Researcher: How does an antibody grip a surface that mixes nonpolar side chains, charged groups and a flexible, glycine-rich tail? That is the problem posed by bacterial MoaD, a subunit of molybdopterin synthase.

The target sequence is: MATVIIPTPLRKFTNNTAKLEVKAENIQQTVDELTLNFPDLKKHLLDEKGQIRSFVNIFVGNDDIRDLQQEQTSVKTDTVISIVPAIAGGYA

The starting antibody Fv is: VH: DVKLVESGGGLVKLGGSLKLSCAASGFDFRFSSMSWVRQTPEKRLELVAVIDPTSRKIYYPDTVKGRFTISRDNAQNTLYLQMSSLKSEDTALYYCARLEQGFDIYIDYWGQGTTLTVSS VL: DVVMTQTPLSLPVSLGDQASISCRSSQSLLNEEGDNALHWYLQKPGQSPKLLIYKASDRASGVPDRFSGSGSGTDFTLKISRVEAEDLGVYFCSQGLKLPITFGGGTKLEIK

Folding the sequences together gives this model.
Amino acid sequence: MATVIIPTPLRKFTNNTAKLEVKAENIQQTVDELTLNFPDLKKHLLDEKGQIRSFVNIFVGNDDIRDLQQEQTSVKTDTVISIVPAIAGGYA
Amino acid sequence: DVKLVESGGGLVKLGGSLKLSCAASGFDFRFSSMSWVRQTPEKRLELVAVIDPTSRKIYYPDTVKGRFTISRDNAQNTLYLQMSSLKSEDTALYYCARLEQGFDIYIDYWGQGTTLTVSS
Amino acid sequence: DVVMTQTPLSLPVSLGDQASISCRSSQSLLNEEGDNALHWYLQKPGQSPKLLIYKASDRASGVPDRFSGSGSGTDFTLKISRVEAEDLGVYFCSQGLKLPITFGGGTKLEIK
């Protein structure tokens, strides 16, 4: 079971739970499992096309999945996944 | 306890450069969006820059774009502001600030600030 | 940029009075969640600003219940039911819906 760390603003959508366990083998399956188990979380993680929203960062350990294989980034039983809000809007 | 400690302020001539630092502790800096906010001598508050945890999303208002660079070292828990081509209107008290965000953004912790004075 | 307008600029009070501060935005601050992205900060004399109220009406940790925020869309109010000496300082409203984050000009709460 991998561990998912839920950011404080989203915990109201996970029954006030900060840490969740998932059986997923990659980040896509992790997001699928989270949104299946917590439907109200879906609009906060995914856009209308089902893609991870641009204002959501996902880390595997210390690494942003954008520097890895994105949604196909592997997840193992000792993996810690952190969901972290990003800045919405403007670009540098 | 959350601590944000700014340093590097001082007196700088018009057109000069200065780099501010902010040492962060008491929270996981790697996962926080951070900002610099300044308070002018008239006490007006203005956003200077925002950087997300990954440094992939950075924002500058037009007043500083091209002159200022926000950066972070997550291994050292340090936020930076490199300022160049300084103008008299850049004279202000500069705060390091931690952002809390979801569908909107607010500052949940402010440092004590470091003063920049730009002189002719 | 979203323009934030505070009134009054100065608010002299006696201790124990009720105080009311108005903040207006140039556009609606309702976000996709139905929350108002309107936040209040208090800067006490000689100190940095501190978060007081977020999302128009939610008190930050450690903020007494004599502080209340209300309003929606473009018109917002901060009320202090019984002003105490520790409440004196400058109050700023701020919008966090769009970058750049913008601030009102401040309201100085001071003794008559």

Modeller: The structures and binding effects here are computed estimates that only experiments could confirm. Numbering runs sequentially along each chain. Each design is compared with the baseline, the best so far.

Researcher: Evaluate heavy-chain Asp52 to Glu, in CDR-H2: better, worse or equivalent?

Modeller: Equivalent, by prediction. The longer acid keeps contact with target Ile87 and reaches Ala86, while heavy-chain Lys57 stops packing against target Ser54. The changes may cancel, and Asp stays.

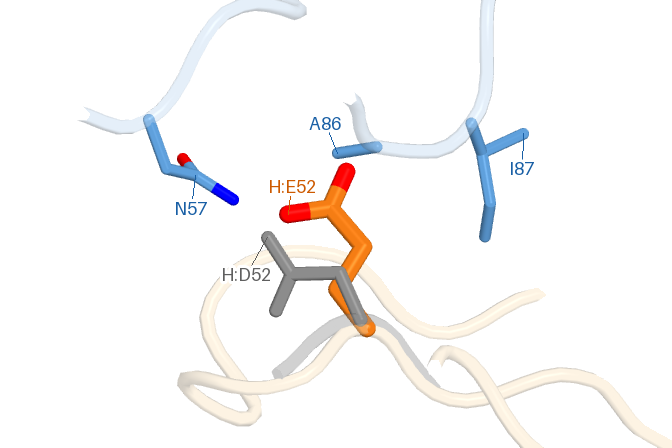
Heavy-chain Asp52 to Glu near target Asn57, Ala86 and Ile87, with the old side chain gray, the new orange and the target's residues blue. The close-ups each come from a single predicted structure, whose polar contacts are dashed; a bond that most other predictions lack is treated as absent in the text.

Researcher: Tighter or looser binding after heavy-chain Val50 to His with Lys57 to Arg, both in CDR-H2?

Modeller: Tighter, as modelled. Like Val, His50 touches target Ile87, but it also packs against and hydrogen-bonds to Tyr91. Arg57 keeps a hydrogen bond to target Ser54 and trades packing on Ser54 and Ile87 for Phe55 and Tyr91. Engaging these aromatic rings plausibly helps, though neither replacement can be credited alone. Both enter the baseline.

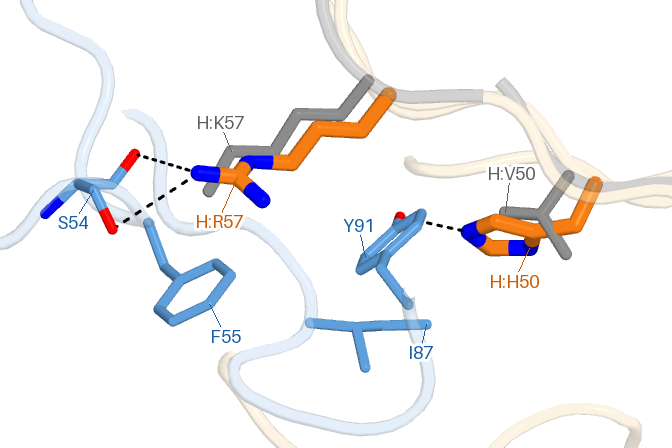
Heavy-chain Val50 to His and Lys57 to Arg, with target Ser54, Phe55, Ile87 and Tyr91.

Researcher: Does heavy-chain Phe103 to Leu, in CDR-H3, make the binder less effective?

Modeller: Yes, it is predicted to be less effective. Phe rests against target His44, Val56 and Pro85, whereas the Leu design has no reliable placement. A broad ring may matter here, beyond simple hydrophobicity. Phe stays.

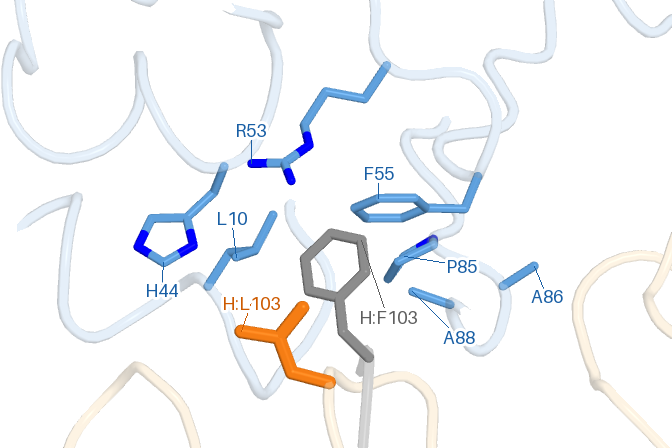
Heavy-chain Phe103 to Leu, with target residues including His44, Phe55 and Pro85.

Researcher: How do you rate heavy-chain His50 to Leu with Arg56 to Asn?

Modeller: A worse binder, computationally, with an uncertain pose. Leu cannot make the hydrogen bond from His50 to target Tyr91, and neutral Asn cannot replace the salt bridges from Arg56 to target Asp64 and Asp67. Either could be responsible, and neither is kept.

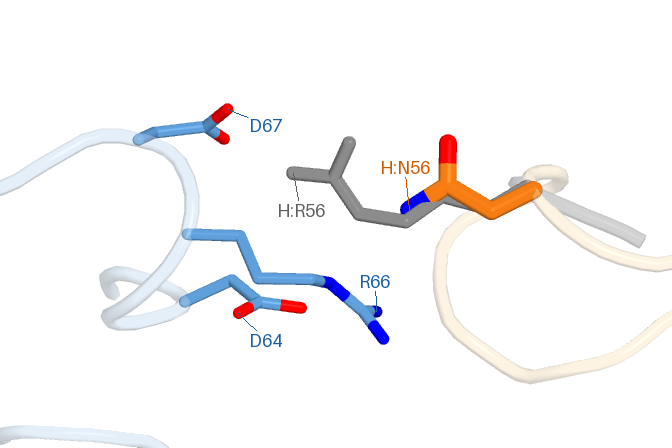
Heavy-chain Arg56 to Asn, with target Asp64, Arg66 and Asp67.

Researcher: Tighter or looser after heavy-chain Gln101 to Val, in CDR-H3?

Modeller: Much tighter, in the prediction. Gln touches target Pro9, whereas Val settles against Ala86 and Ile87, nonpolar partners that likely suit its compact, branched shape. Heavy-chain Asp52 also gains a hydrogen bond to target Asn57, and heavy-chain Arg57 bonds to the backbone of target Ile87 and Ala88. Val joins the baseline.

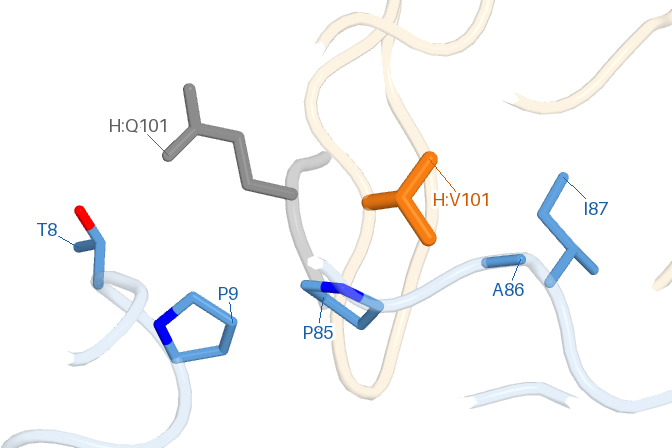
Heavy-chain Gln101 to Val, with target Thr8, Pro9, Pro85, Ala86 and Ile87.

Researcher: Does heavy-chain Phe103 to Tyr weaken the binder?

Modeller: Yes, weaker binding is expected. In this baseline, Phe lies against target Pro9, Leu10, Phe13 and His44. Tyr hydrogen-bonds to His44 but touches none of the others. Accommodating the hydroxyl apparently costs more nonpolar packing than the bond repays, so Phe stays.

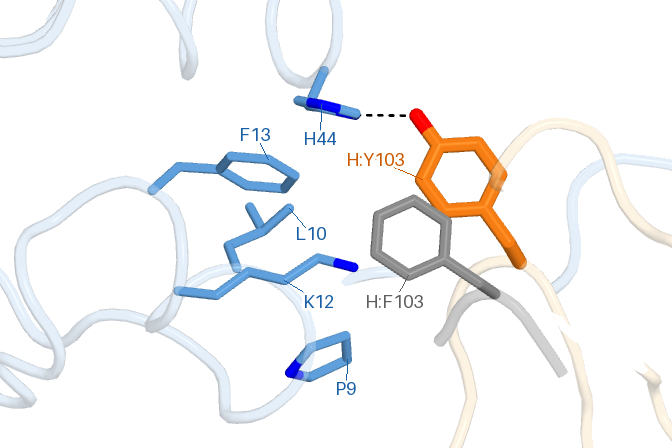
Heavy-chain Phe103 to Tyr, with target Pro9, Leu10, Lys12, Phe13 and His44.

Researcher: Evaluate heavy-chain Val101 to Glu: better, worse or equivalent?

Modeller: Far worse, by prediction. Glu still touches target Ala86 and Ile87, and adds hydrogen bonds to Tyr91 and the Ile87 backbone. But heavy-chain Asp52 loses its bond to target Asn57, and stripping water from a charge among nonpolar groups is probably costly. Val remains.

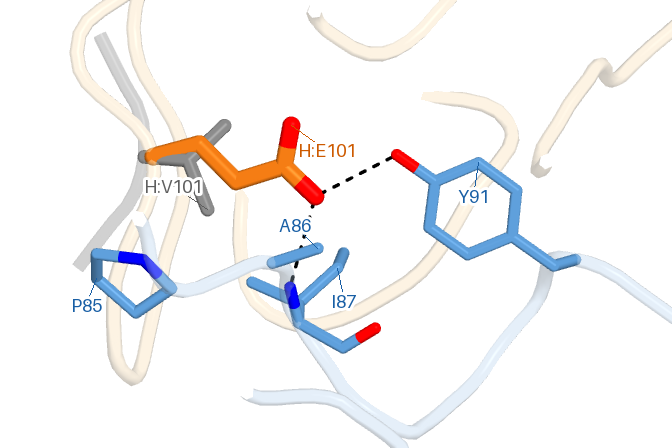
Heavy-chain Val101 to Glu, with target Pro85, Ala86, Ile87 and Tyr91.

Researcher: Tighter or looser with heavy-chain Arg56 to Gly?

Modeller: Much looser, as computed. Arg pairs with target Asp64 and Asp67 and packs against Arg66, despite their like charges. Gly makes no lasting contact, and the antibody shifts. The salt bridges seem to anchor the pose, so Arg stays.

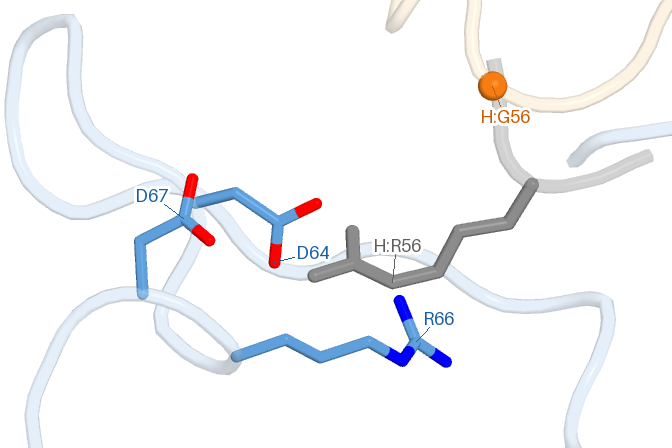
Heavy-chain Arg56 to Gly, with target Asp64, Arg66 and Asp67.

Researcher: Does heavy-chain Asp52 to Ser, with light-chain Leu99 to Ile in CDR-L3, make it less effective?

Modeller: Yes, far less in the prediction, and no dependable pose emerges. Asp52 bonds to target Asn57 and touches Ala86, while Leu99 lies against target Ile87, Gly90 and Tyr91. Ser may be too short, or Ile may branch in the wrong place; this design cannot tell us which. Both are dropped.

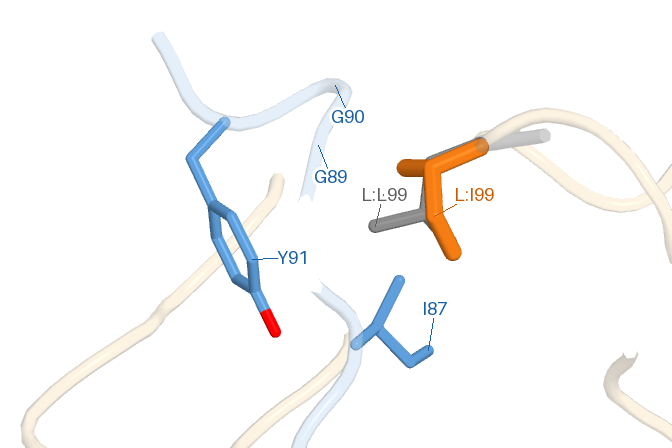
Light-chain Leu99 to Ile, laid onto the earlier design's pose, with target Ile87, Gly89, Gly90 and Tyr91.

Researcher: What is the verdict on heavy-chain Gly102 to Phe, in CDR-H3?

Modeller: A better binder, as modelled. Gly only grazes target Pro9, whereas Phe reaches Pro9, Leu10, His44, Phe55 and Pro85. The ring appears to fill a largely nonpolar space, outweighing the lost bond from heavy-chain Arg57 to the target's Ala88 backbone. Phe102 enters the baseline.

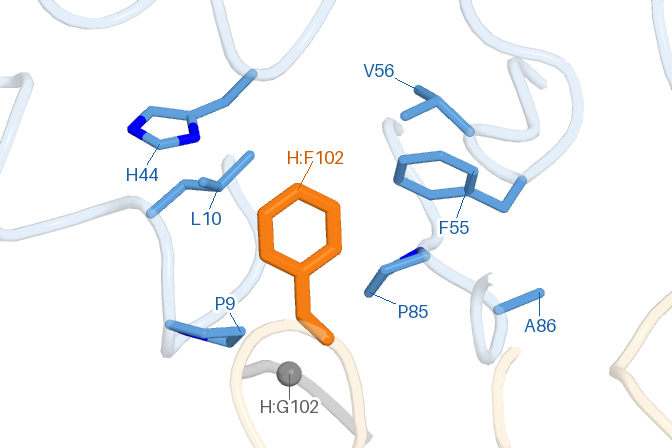
Heavy-chain Gly102 to Phe, with target residues including Pro9, Leu10, His44, Phe55 and Pro85.

Researcher: Tighter or looser after heavy-chain Asp52 to Asn?

Modeller: Far looser, by prediction, with no trustworthy pose. Asn is similar in size but turns a charged hydrogen-bond acceptor into a neutral amide, which may partner target Asn57 less well. Without a pose that is conjecture. Asp stays.

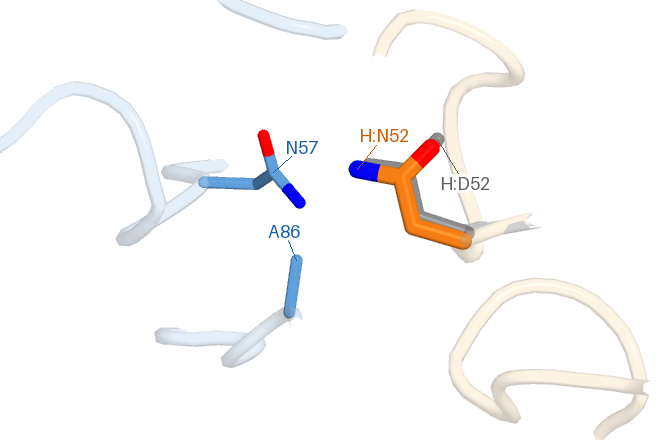
Heavy-chain Asp52 to Asn, laid onto the earlier design's pose, with target Asn57 and Ala86.

Researcher: Does heavy-chain Thr54 to Leu, in CDR-H2, reduce its effectiveness?

Modeller: Yes, predicted binding falls sharply. Leu keeps Thr's contacts with target Asn57 and Phe59 and adds Asp64, so the contacts alone don't explain it. Perhaps a larger nonpolar group crowds that acid. Thr remains.

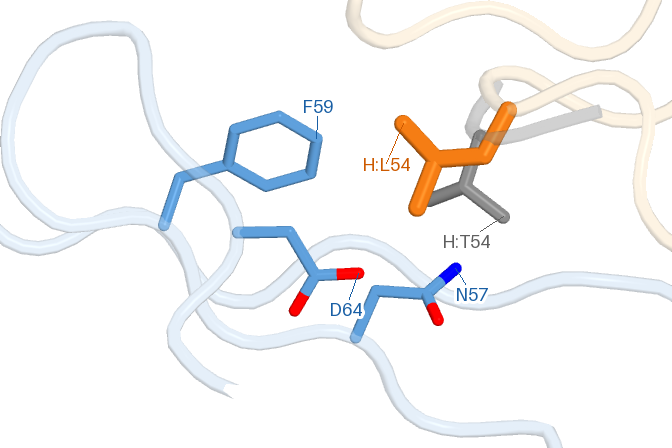
Heavy-chain Thr54 to Leu, with target Asn57, Phe59 and Asp64.

Researcher: Evaluate heavy-chain Val101 to Ala: better, worse or equivalent?

Modeller: Much worse, as computed. Val now spans target Pro85, Ala86 and Ile87. Ala reaches only Ile87, gaining a backbone hydrogen bond there while heavy-chain Arg57 loses its own. Being nonpolar seems insufficient without the bulk to fill the space, so Val stays.

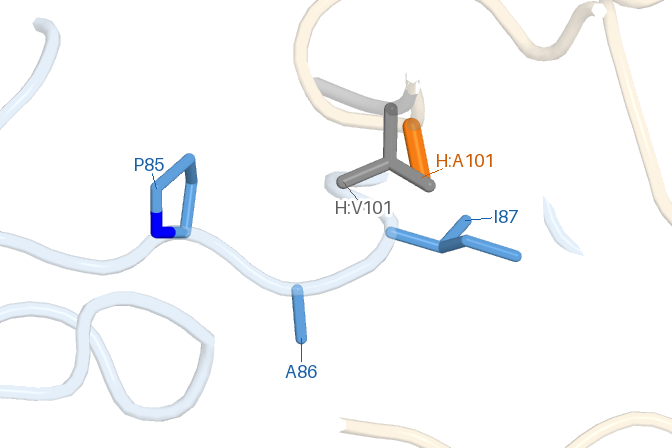
Heavy-chain Val101 to Ala, with target Pro85, Ala86 and Ile87.

Researcher: Tighter or looser with heavy-chain Arg30 to Leu in CDR-H1, plus Asp104 to Glu in CDR-H3?

Modeller: Tighter, in the prediction. Leu30 gives up Arg's hydrogen bond to target Asn62, still touches that residue, and adds packing against Phe59. Neither acid at 104 holds a steady target contact, and light-chain Glu33 loses a salt bridge to target Lys12. Covering Phe59 is a plausible benefit, but the replacements are not separated. Both are carried forward.

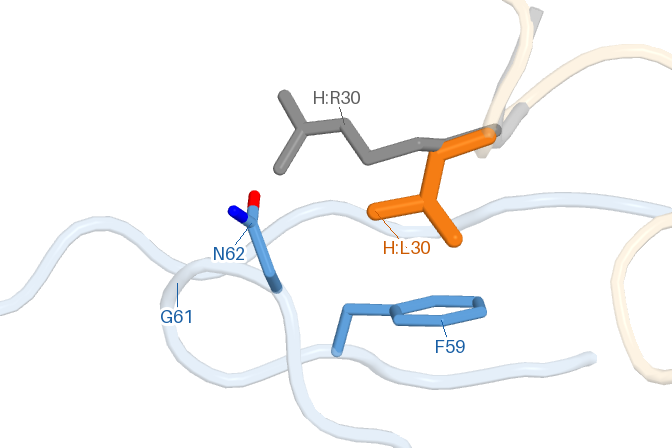
Heavy-chain Arg30 to Leu, with target Phe59, Gly61 and Asn62.

Researcher: Does heavy-chain Ile58 to Leu, in CDR-H2, leave the binder less effective?

Modeller: No, it is expected to be about equally effective. Ile just brushes target Tyr91 and Ala92, and Leu makes no persistent contact, so little seems at stake. Ile stays.

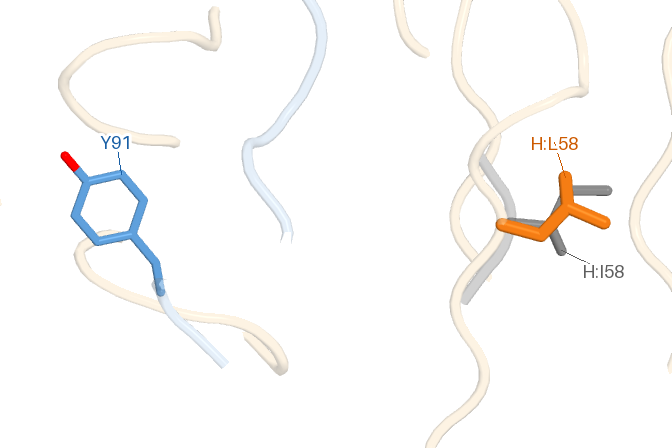
Heavy-chain Ile58 to Leu, with target Tyr91.

Researcher: And heavy-chain Asp52 to Asn on the present baseline: better, worse or equivalent?

Modeller: Worse, by prediction, though less severely than before. This time there is a pose: Asn still touches target Ala86 but loses the hydrogen bond to Asn57. That supports a role for the carboxylate, and Asp is retained.

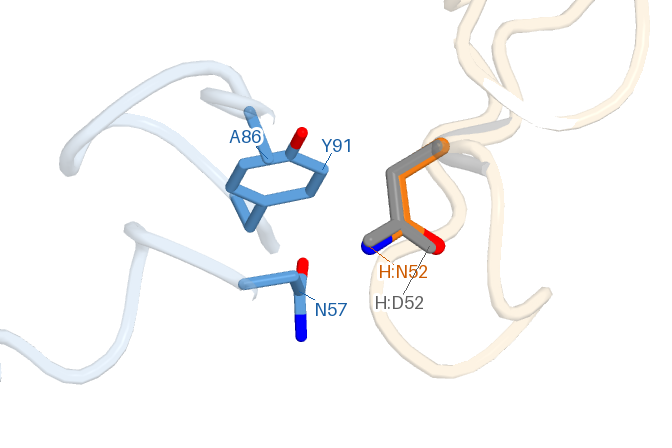
Heavy-chain Asp52 to Asn, with target Asn57, Ala86 and Tyr91.

Researcher: Which design is best overall?

Modeller: The one with heavy-chain Leu30, His50, Arg57, Val101, Phe102 and Glu104, and an unchanged light chain. It has a confidently modelled interface and is predicted to bind far better than the start.

Its sequence is: VH: DVKLVESGGGLVKLGGSLKLSCAASGFDFLFSSMSWVRQTPEKRLELVAHIDPTSRRIYYPDTVKGRFTISRDNAQNTLYLQMSSLKSEDTALYYCARLEVFFEIYIDYWGQGTTLTVSS VL: DVVMTQTPLSLPVSLGDQASISCRSSQSLLNEEGDNALHWYLQKPGQSPKLLIYKASDRASGVPDRFSGSGSGTDFTLKISRVEAEDLGVYFCSQGLKLPITFGGGTKLEIK

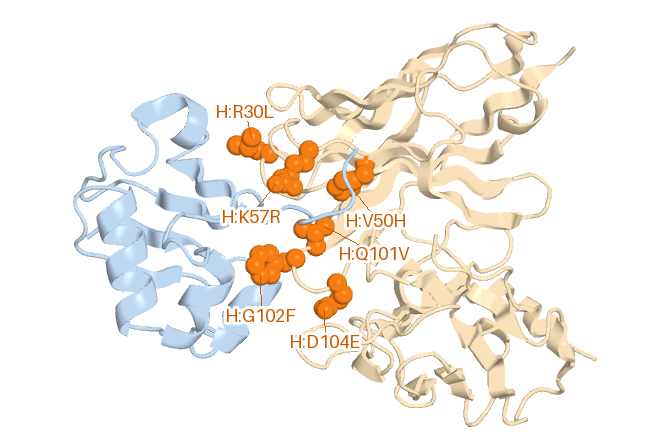
The final complex, with the target pale blue, the binder pale orange and side chains that differ from the start as orange spheres.

Researcher: So what does this target want from a binder?

Modeller: The predictions favor well-fitted nonpolar packing in CDR-H3: heavy-chain Val101 against target Pro85 to Ile87, and Phe102 and Phe103 over the patch around target Pro9, Leu10 and His44. In CDR-H2 they favor a cation, Arg56, facing target Asp64 and Asp67, an acid at 52 for target Asn57, and small Thr54 beside them. Heavy-chain His50 and Arg57, with light-chain Leu99, hold the target's tail around Ile87 and Tyr91, while heavy-chain Leu30 and Phe31 cover target Phe59, though none of these is assessed alone.

On the heavy chain, the predictions argue against Glu, Gln or Ala at 101, Leu or Tyr at 103, Leu at 54, and removing the charge at 52 or 56. An extra hydrogen bond does not appear to compensate for lost packing or a poorly placed charge.